Tuning a minibinder against a clostridial DUF5615 protein

The target is a DUF5615 domain-containing protein from Clostridia, possibly a single domain of it.

Target sequence: MNFVADESVDRDIVIAIRSSGHMVTYVAEMEPGITDEVVLNLANKLQAVLITSDKDFGEIVFRQGRVAAGVVLVRLMALSQETKARLVAGELNKHLDELRGAFSVITRNRLRIRKMR

Starting binder, 82 residues: MTDSEKAQALLDNFEAGYEAAKKMSKEDLEIARDMFKELRKIADERMDYFPEKGTDEQYDKFEDIDWLAMDGLFDVEYELAQ

Backbone model:
Amino acid sequence: MNFVADESVDRDIVIAIRSSGHMVTYVAEMEPGITDEVVLNLANKLQAVLITSDKDFGEIVFRQGRVAAGVVLVRLMALSQETKARLVAGELNKHLDELRGAFSVITRNRLRIRKMR
Amino acid sequence: MTDSEKAQALLDNFEAGYEAAKKMSKEDLEIARDMFKELRKIADERMDYFPEKGTDEQYDKFEDIDWLAMDGLFDVEYELAQ
């Protein structure tokens, strides 16, 4: 599956998702000064699910329908980078068929999913 | 009511909230929007301070509240934009 991760997503999470056999375009590896608009257009061009740790950004993007393939919000606090990475990769792989066209939130205990209306 | 019954009532209101939002006046939608925003603010604060200021059970409860209030906000804001 294709993912686009914005600058808010930890590098270890991106590495873990790639190690699971997915394509991740990671904004932090791209040139400086790339706007949110460019990121969103890239996600749609790649038919990629957007991954972000920015709650307000993720919700606005989904509410406005800016990324057709869906949005995953990572909301993990007070966990090691290794634990966060393992949890995110595990939850994405477990629910892979449910992510498209949805707003998904990964918290410490689970992934929750809302479809577009 | 038990916590389980309260959770089920919130889930039922989620679906009824969509249909109810379609029938609400603009004034009532704005009131509901502000109420859901406040619930989310409270839930976000409790989740952001975990584990220093709560138990796993408290975190799970506020995670449920945050999710349901987010769904309510999506429905209400969608109708306000029509």

All structures and mutation effects described here are computed, not measured.

The binder lays its second and third helices against a target face rich in positive charge. Acidic binder residues pair with the target's Lys55, Arg63, Arg75, Arg108, Arg110, Arg112, Arg114 and Arg117. Among them, the binder's Trp67, Met70 and Phe74 rest on a patch that includes target Phe62, Phe103, Val105 and Ile113. Each candidate is made from and compared with the reference, the best design so far.

1. Phe50His is predicted to leave the stability of the complex about the same. In helix 2, the binder's phenylalanine lies against target Arg108, while the more polar histidine finds no steady partner. That contact appears dispensable, and the starting design remains the reference.

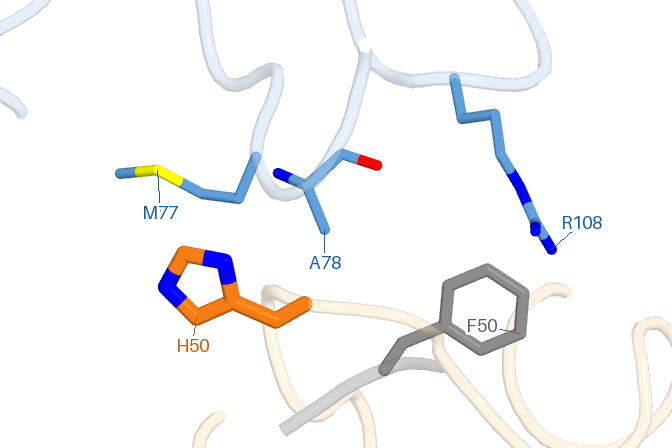
Phe50His near target Met77, Ala78 and Arg108, with the old side chain gray, the new one orange and target residues blue. These views use one predicted model apiece and draw its polar contacts as dashes; the discussion ignores those that don't recur across predictions.

2. Arg40Gly makes no clear difference to predicted stability and is set aside. This helix 2 arginine forms a salt bridge with target Glu59 but sits near the like charges of target Lys55 and Arg75. Glycine gives up both attraction and repulsion, which may roughly cancel.

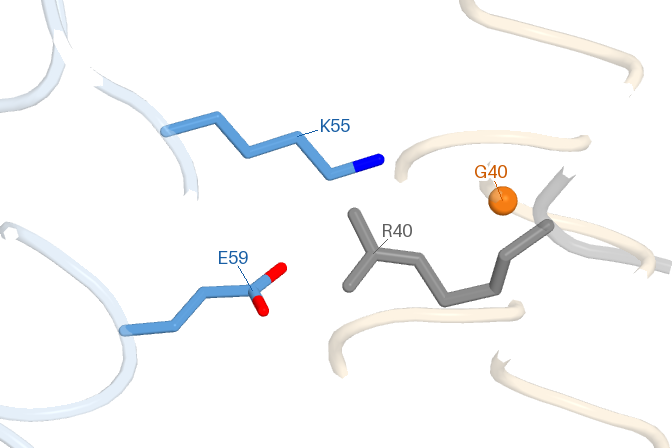
Arg40Gly with target Lys55 and Glu59.

3. Glu63Asp, Trp67Ile and Asp75Glu together are predicted to destabilize the complex and are dropped. In the reference's helix 3, Glu63 engages target Thr107 and Arg110, Trp67 covers target Val105, Arg112, Ile113 and Arg114, and Asp75 pairs with target Arg114 and Arg117. The candidate has no reliable placement, so its contacts cannot be read. Losing the broad tryptophan ring is a plausible cause, but both acids change reach as well.

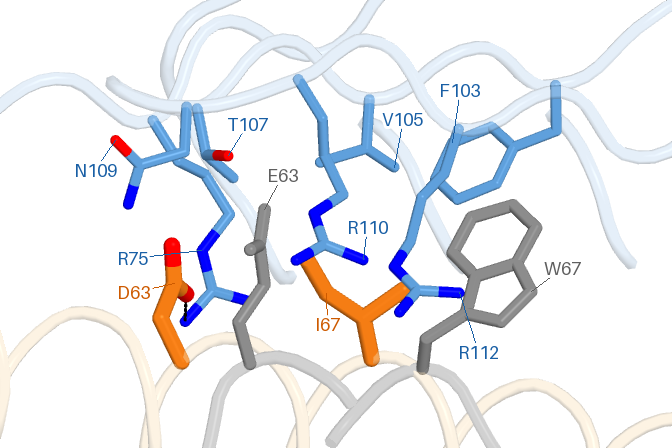
Trp67Ile and Glu63Asp near target Phe103, Val105, Thr107, Arg110 and Arg112.

4. With Glu63Trp and Val76Ile, the prediction is a less stable complex. Tryptophan cannot reproduce the glutamate's salt bridge to target Arg110, whereas Val76, also in helix 3, has no steady target contact to lose. This casts suspicion on position 63, although the binding arrangement is too uncertain to confirm it. The reference stands.

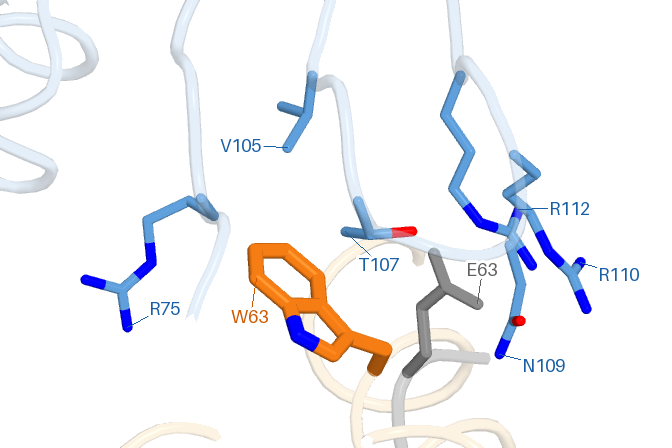
Glu63Trp near target Arg75, Thr107, Arg110 and Arg112.

5. Asp60Trp with Asp64Glu is predicted to destabilize the complex. In helix 3, the tryptophan trades a hydrogen bond to target Asn109 for packing along target residues 107 to 110. Glu64 only grazes target Arg112, where the shorter aspartate bridges both Arg110 and Arg112. The added packing may not repay the lost charge pairing, and neither mutation is kept.

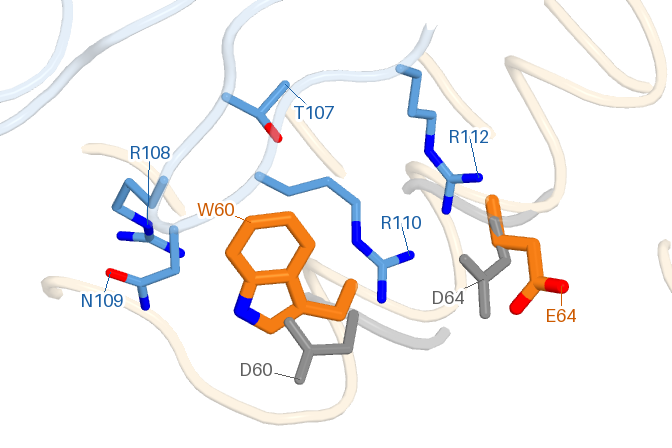
Asp60Trp and Asp64Glu beside target Thr107, Arg108, Asn109, Arg110 and Arg112.

6. Phe74Trp is predicted to stabilize the complex and becomes the reference. Late in helix 3, the phenylalanine touches target Phe62, Arg63, Phe103 and Arg114. Tryptophan keeps all four and also reaches target Glu59. Its larger ring probably covers this aromatic, arginine-flanked site more fully, outweighing a lost salt bridge between binder Asp64 and target Arg110.

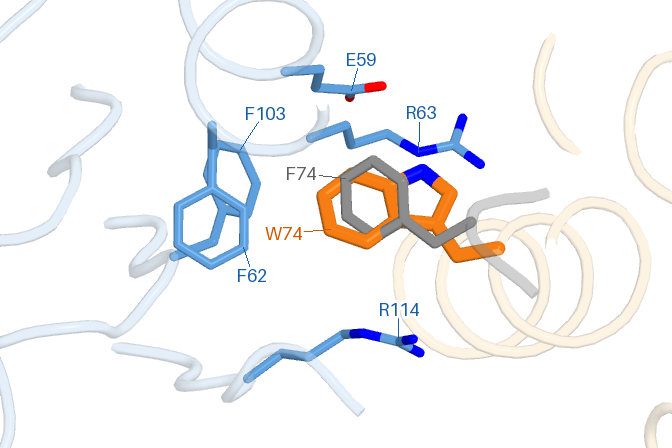
Phe74Trp among target Glu59, Phe62, Arg63, Phe103 and Arg114.

7. Ala9Glu has little predicted effect on the complex and is not retained. Neither residue at this helix 1 position makes steady contact with the target, so the added negative charge goes unpaired there.

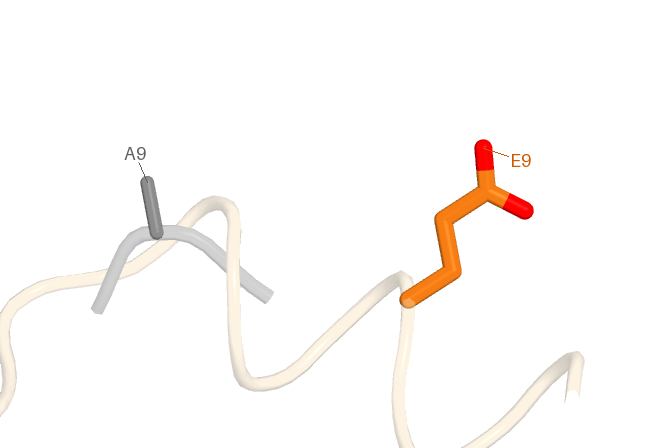
Ala9Glu, with the old binder overlaid on the new pose and no target residue close enough to draw.

8. Met47Leu and Trp74Phe lower the predicted stability, so the reference keeps Met47 and Trp74. In helix 2, leucine only brushes target Arg75 and Met77, where methionine lies against Arg75. The restored phenylalanine touches target Arg117 but lacks the tryptophan's contacts with target Glu59 and Phe103. This agrees with candidate 6, though the leucine may share responsibility.

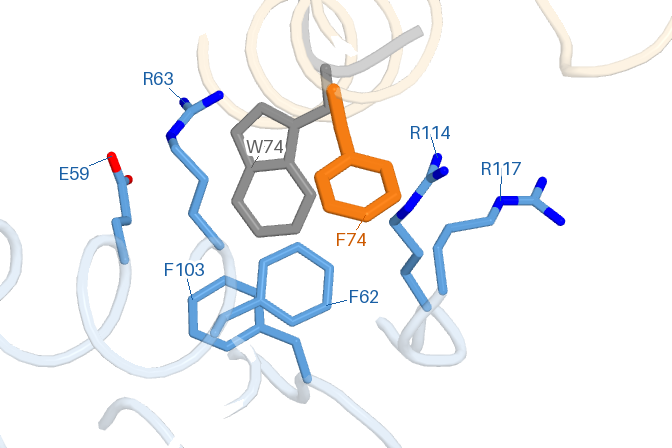
Trp74Phe with target Glu59, Phe62, Arg63, Phe103, Arg114 and Arg117.

9. Asn13Ser and Pro51Asp are predicted to stabilize the complex, and both are carried forward. Position 13 in helix 1 has no steady target contact before or after. In helix 2, Pro51 simply rests on target Ala78, while aspartate hydrogen-bonds to that residue's backbone and engages target Arg108 through a salt bridge and a backbone hydrogen bond. These polar links are the likelier explanation, but neither mutation is tested alone.

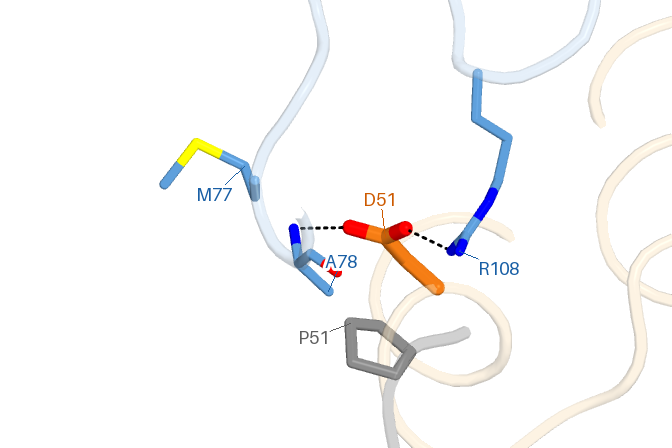
Pro51Asp near target Met77, Ala78 and Arg108, with the old binder overlaid on the new pose.

10. Ala43Leu, Met47Asp and Tyr78Glu give a more stable predicted complex, which becomes the reference. Asp47 replaces methionine's packing on target Arg75 with a salt bridge, while binder Asp44 loses its own bridge to that arginine. Glu78 in helix 3 pairs with target Arg114, where tyrosine had no steady partner. Position 43 in helix 2 stays out of steady contact. Better charge matching is a reasonable reading, though the credit belongs to the set.

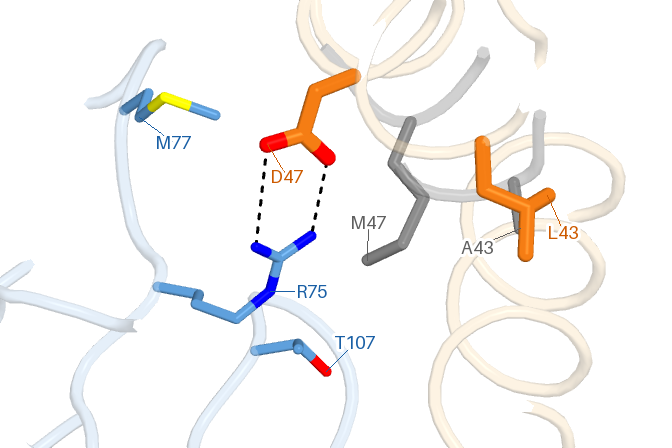
Met47Asp and Ala43Leu near target Arg75, Met77 and Thr107.

11. Glu15Arg leaves predicted stability essentially unchanged and is passed over. Reversing a charge might matter beside so basic a target, but neither side chain at this helix 1 site steadily touches it.

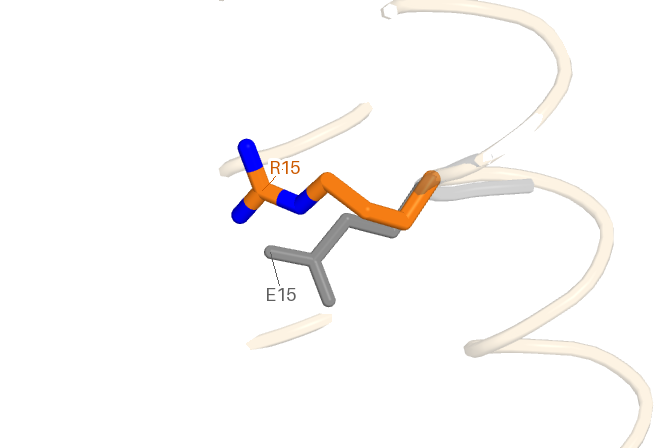
Glu15Arg, with no target residue near enough to show.

12. Combining Ala9Glu with Gly17Lys is predicted to be about neutral for the complex. Both helix 1 positions remain without lasting target contacts, and the reference is unchanged.

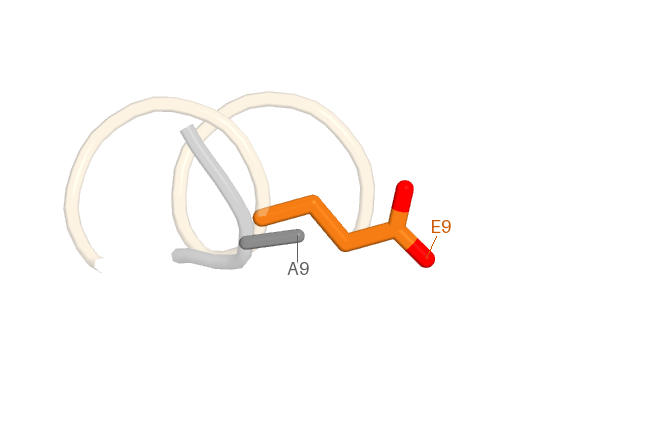
Ala9Glu, with no target residue within drawing range.

13. Phe50Tyr neither stabilizes nor destabilizes the predicted complex appreciably, and Phe50 stays. In this reference the phenylalanine no longer holds a steady target contact, and tyrosine's hydroxyl adds none. Binder Asp51 loses its salt bridge to target Arg108 at no evident cost.

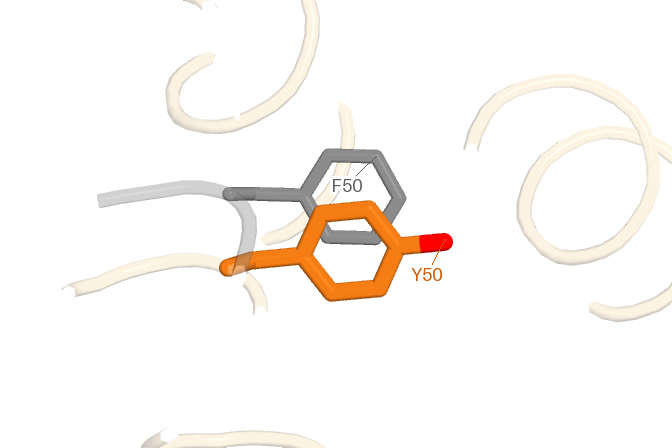
Phe50Tyr, with no target residue close enough to draw.

14. Lys6Ile is predicted to destabilize the complex and is discarded. Neither residue at this helix 1 position steadily touches the target. Salt bridges from binder Asp51 to target Arg108 and from binder Asp60 to target Arg112 disappear, but the contacts do not explain how the mutation would cause this.

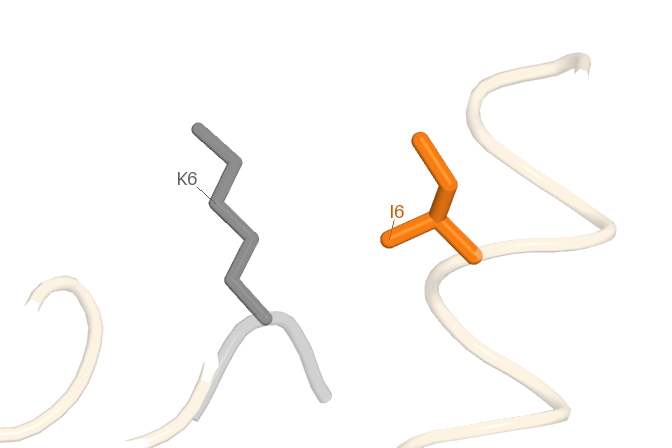
Lys6Ile, with the old binder overlaid on the new pose and no target residue near enough to show.

15. Arg40Leu, Glu77Ala and Glu78Leu are predicted to destabilize the complex greatly, and the reference holds. The original residues form salt bridges with target Glu59, Arg63 and Arg114, respectively, while their nonpolar replacements hardly reach the target. Binder Met70 also leaves target Phe103. Since removing Arg40 was tolerated in candidate 2, the two glutamates late in helix 3 are the stronger suspects, although neither is isolated.

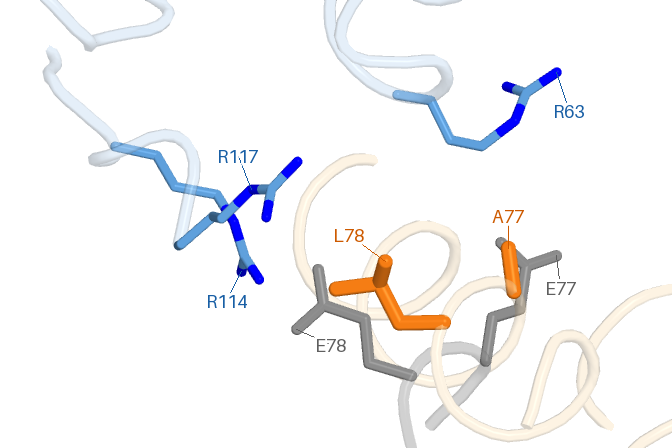
Glu78Leu and Glu77Ala near target Arg63, Arg114 and Arg117.

16. Met24Ile produces no clear shift in predicted stability and is left out. It exchanges one hydrophobic side chain for another in helix 1, with no steady target contact either way.

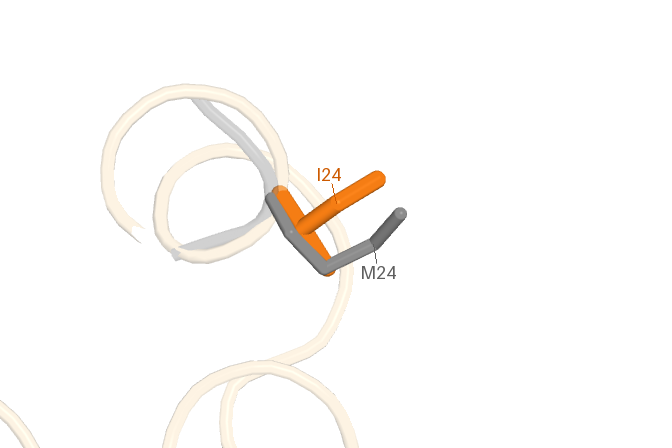
Met24Ile, with no target residue within drawing range.

17. With Gly17Lys alone, predicted stability stays level and the reference is kept. As in candidate 12, the lysine in helix 1 finds no lasting partner on the target.

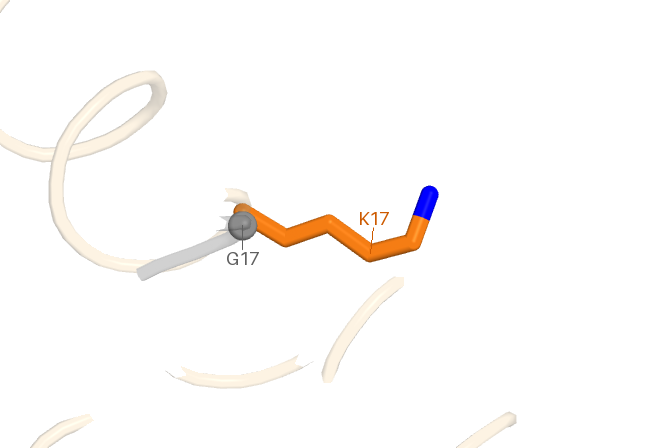
Gly17Lys, with no target residue close enough to draw.

The best design is candidate 10, which carries Asn13Ser, Ala43Leu, Met47Asp, Pro51Asp, Phe74Trp and Tyr78Glu. Its complex is predicted to be far more stable than the starting one, and its interface is modelled with confidence.

Final binder: MTDSEKAQALLDSFEAGYEAAKKMSKEDLEIARDMFKELRKILDERDDYFDEKGTDEQYDKFEDIDWLAMDGLWDVEEELAQ

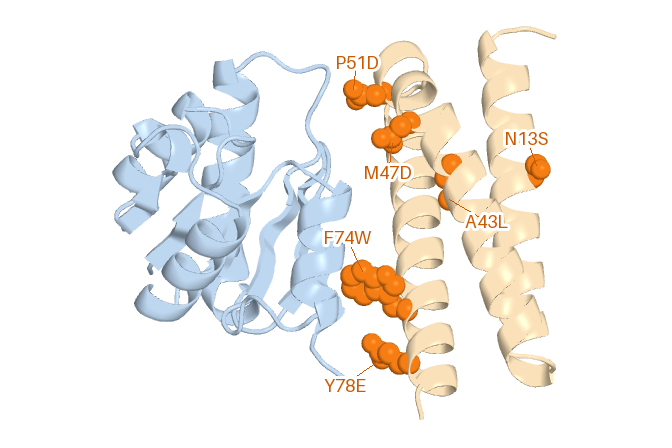
The whole final complex, with the target pale blue, the binder pale orange and side chains that differ from the start as orange spheres.

For this target, the predictions favor a binder with large nonpolar side chains surrounded by acids. Trp67 covers target Val105 and Ile113, Met70 meets target Phe103, and Trp74 lies against target Phe62 and Phe103. Tryptophan over phenylalanine at position 74 is the one gain traced to a single mutation.

Around these, the favored design pairs Asp44 and Asp66 with target Lys55, Asp47 and Glu63 with target Arg75, and Asp51 with target Arg108. Asp60 and Asp64 serve the target's Arg110 and Arg112 region, Glu77 meets target Arg63, and Asp71, Asp75 and Glu78 gather around target Arg114 and Arg117. Support for these acids comes from modelled contacts and combined mutations, so their individual worth is uncertain.

The predictions argue against shrinking the tryptophans or exchanging interface acids for nonpolar residues, and they give no support to changing those acids' length. Binder positions 40 and 50 tolerate the single changes tried, as does most of the sampled part of helix 1. Lys6Ile is the caution there: even a residue with no steady target contact can affect the predicted complex.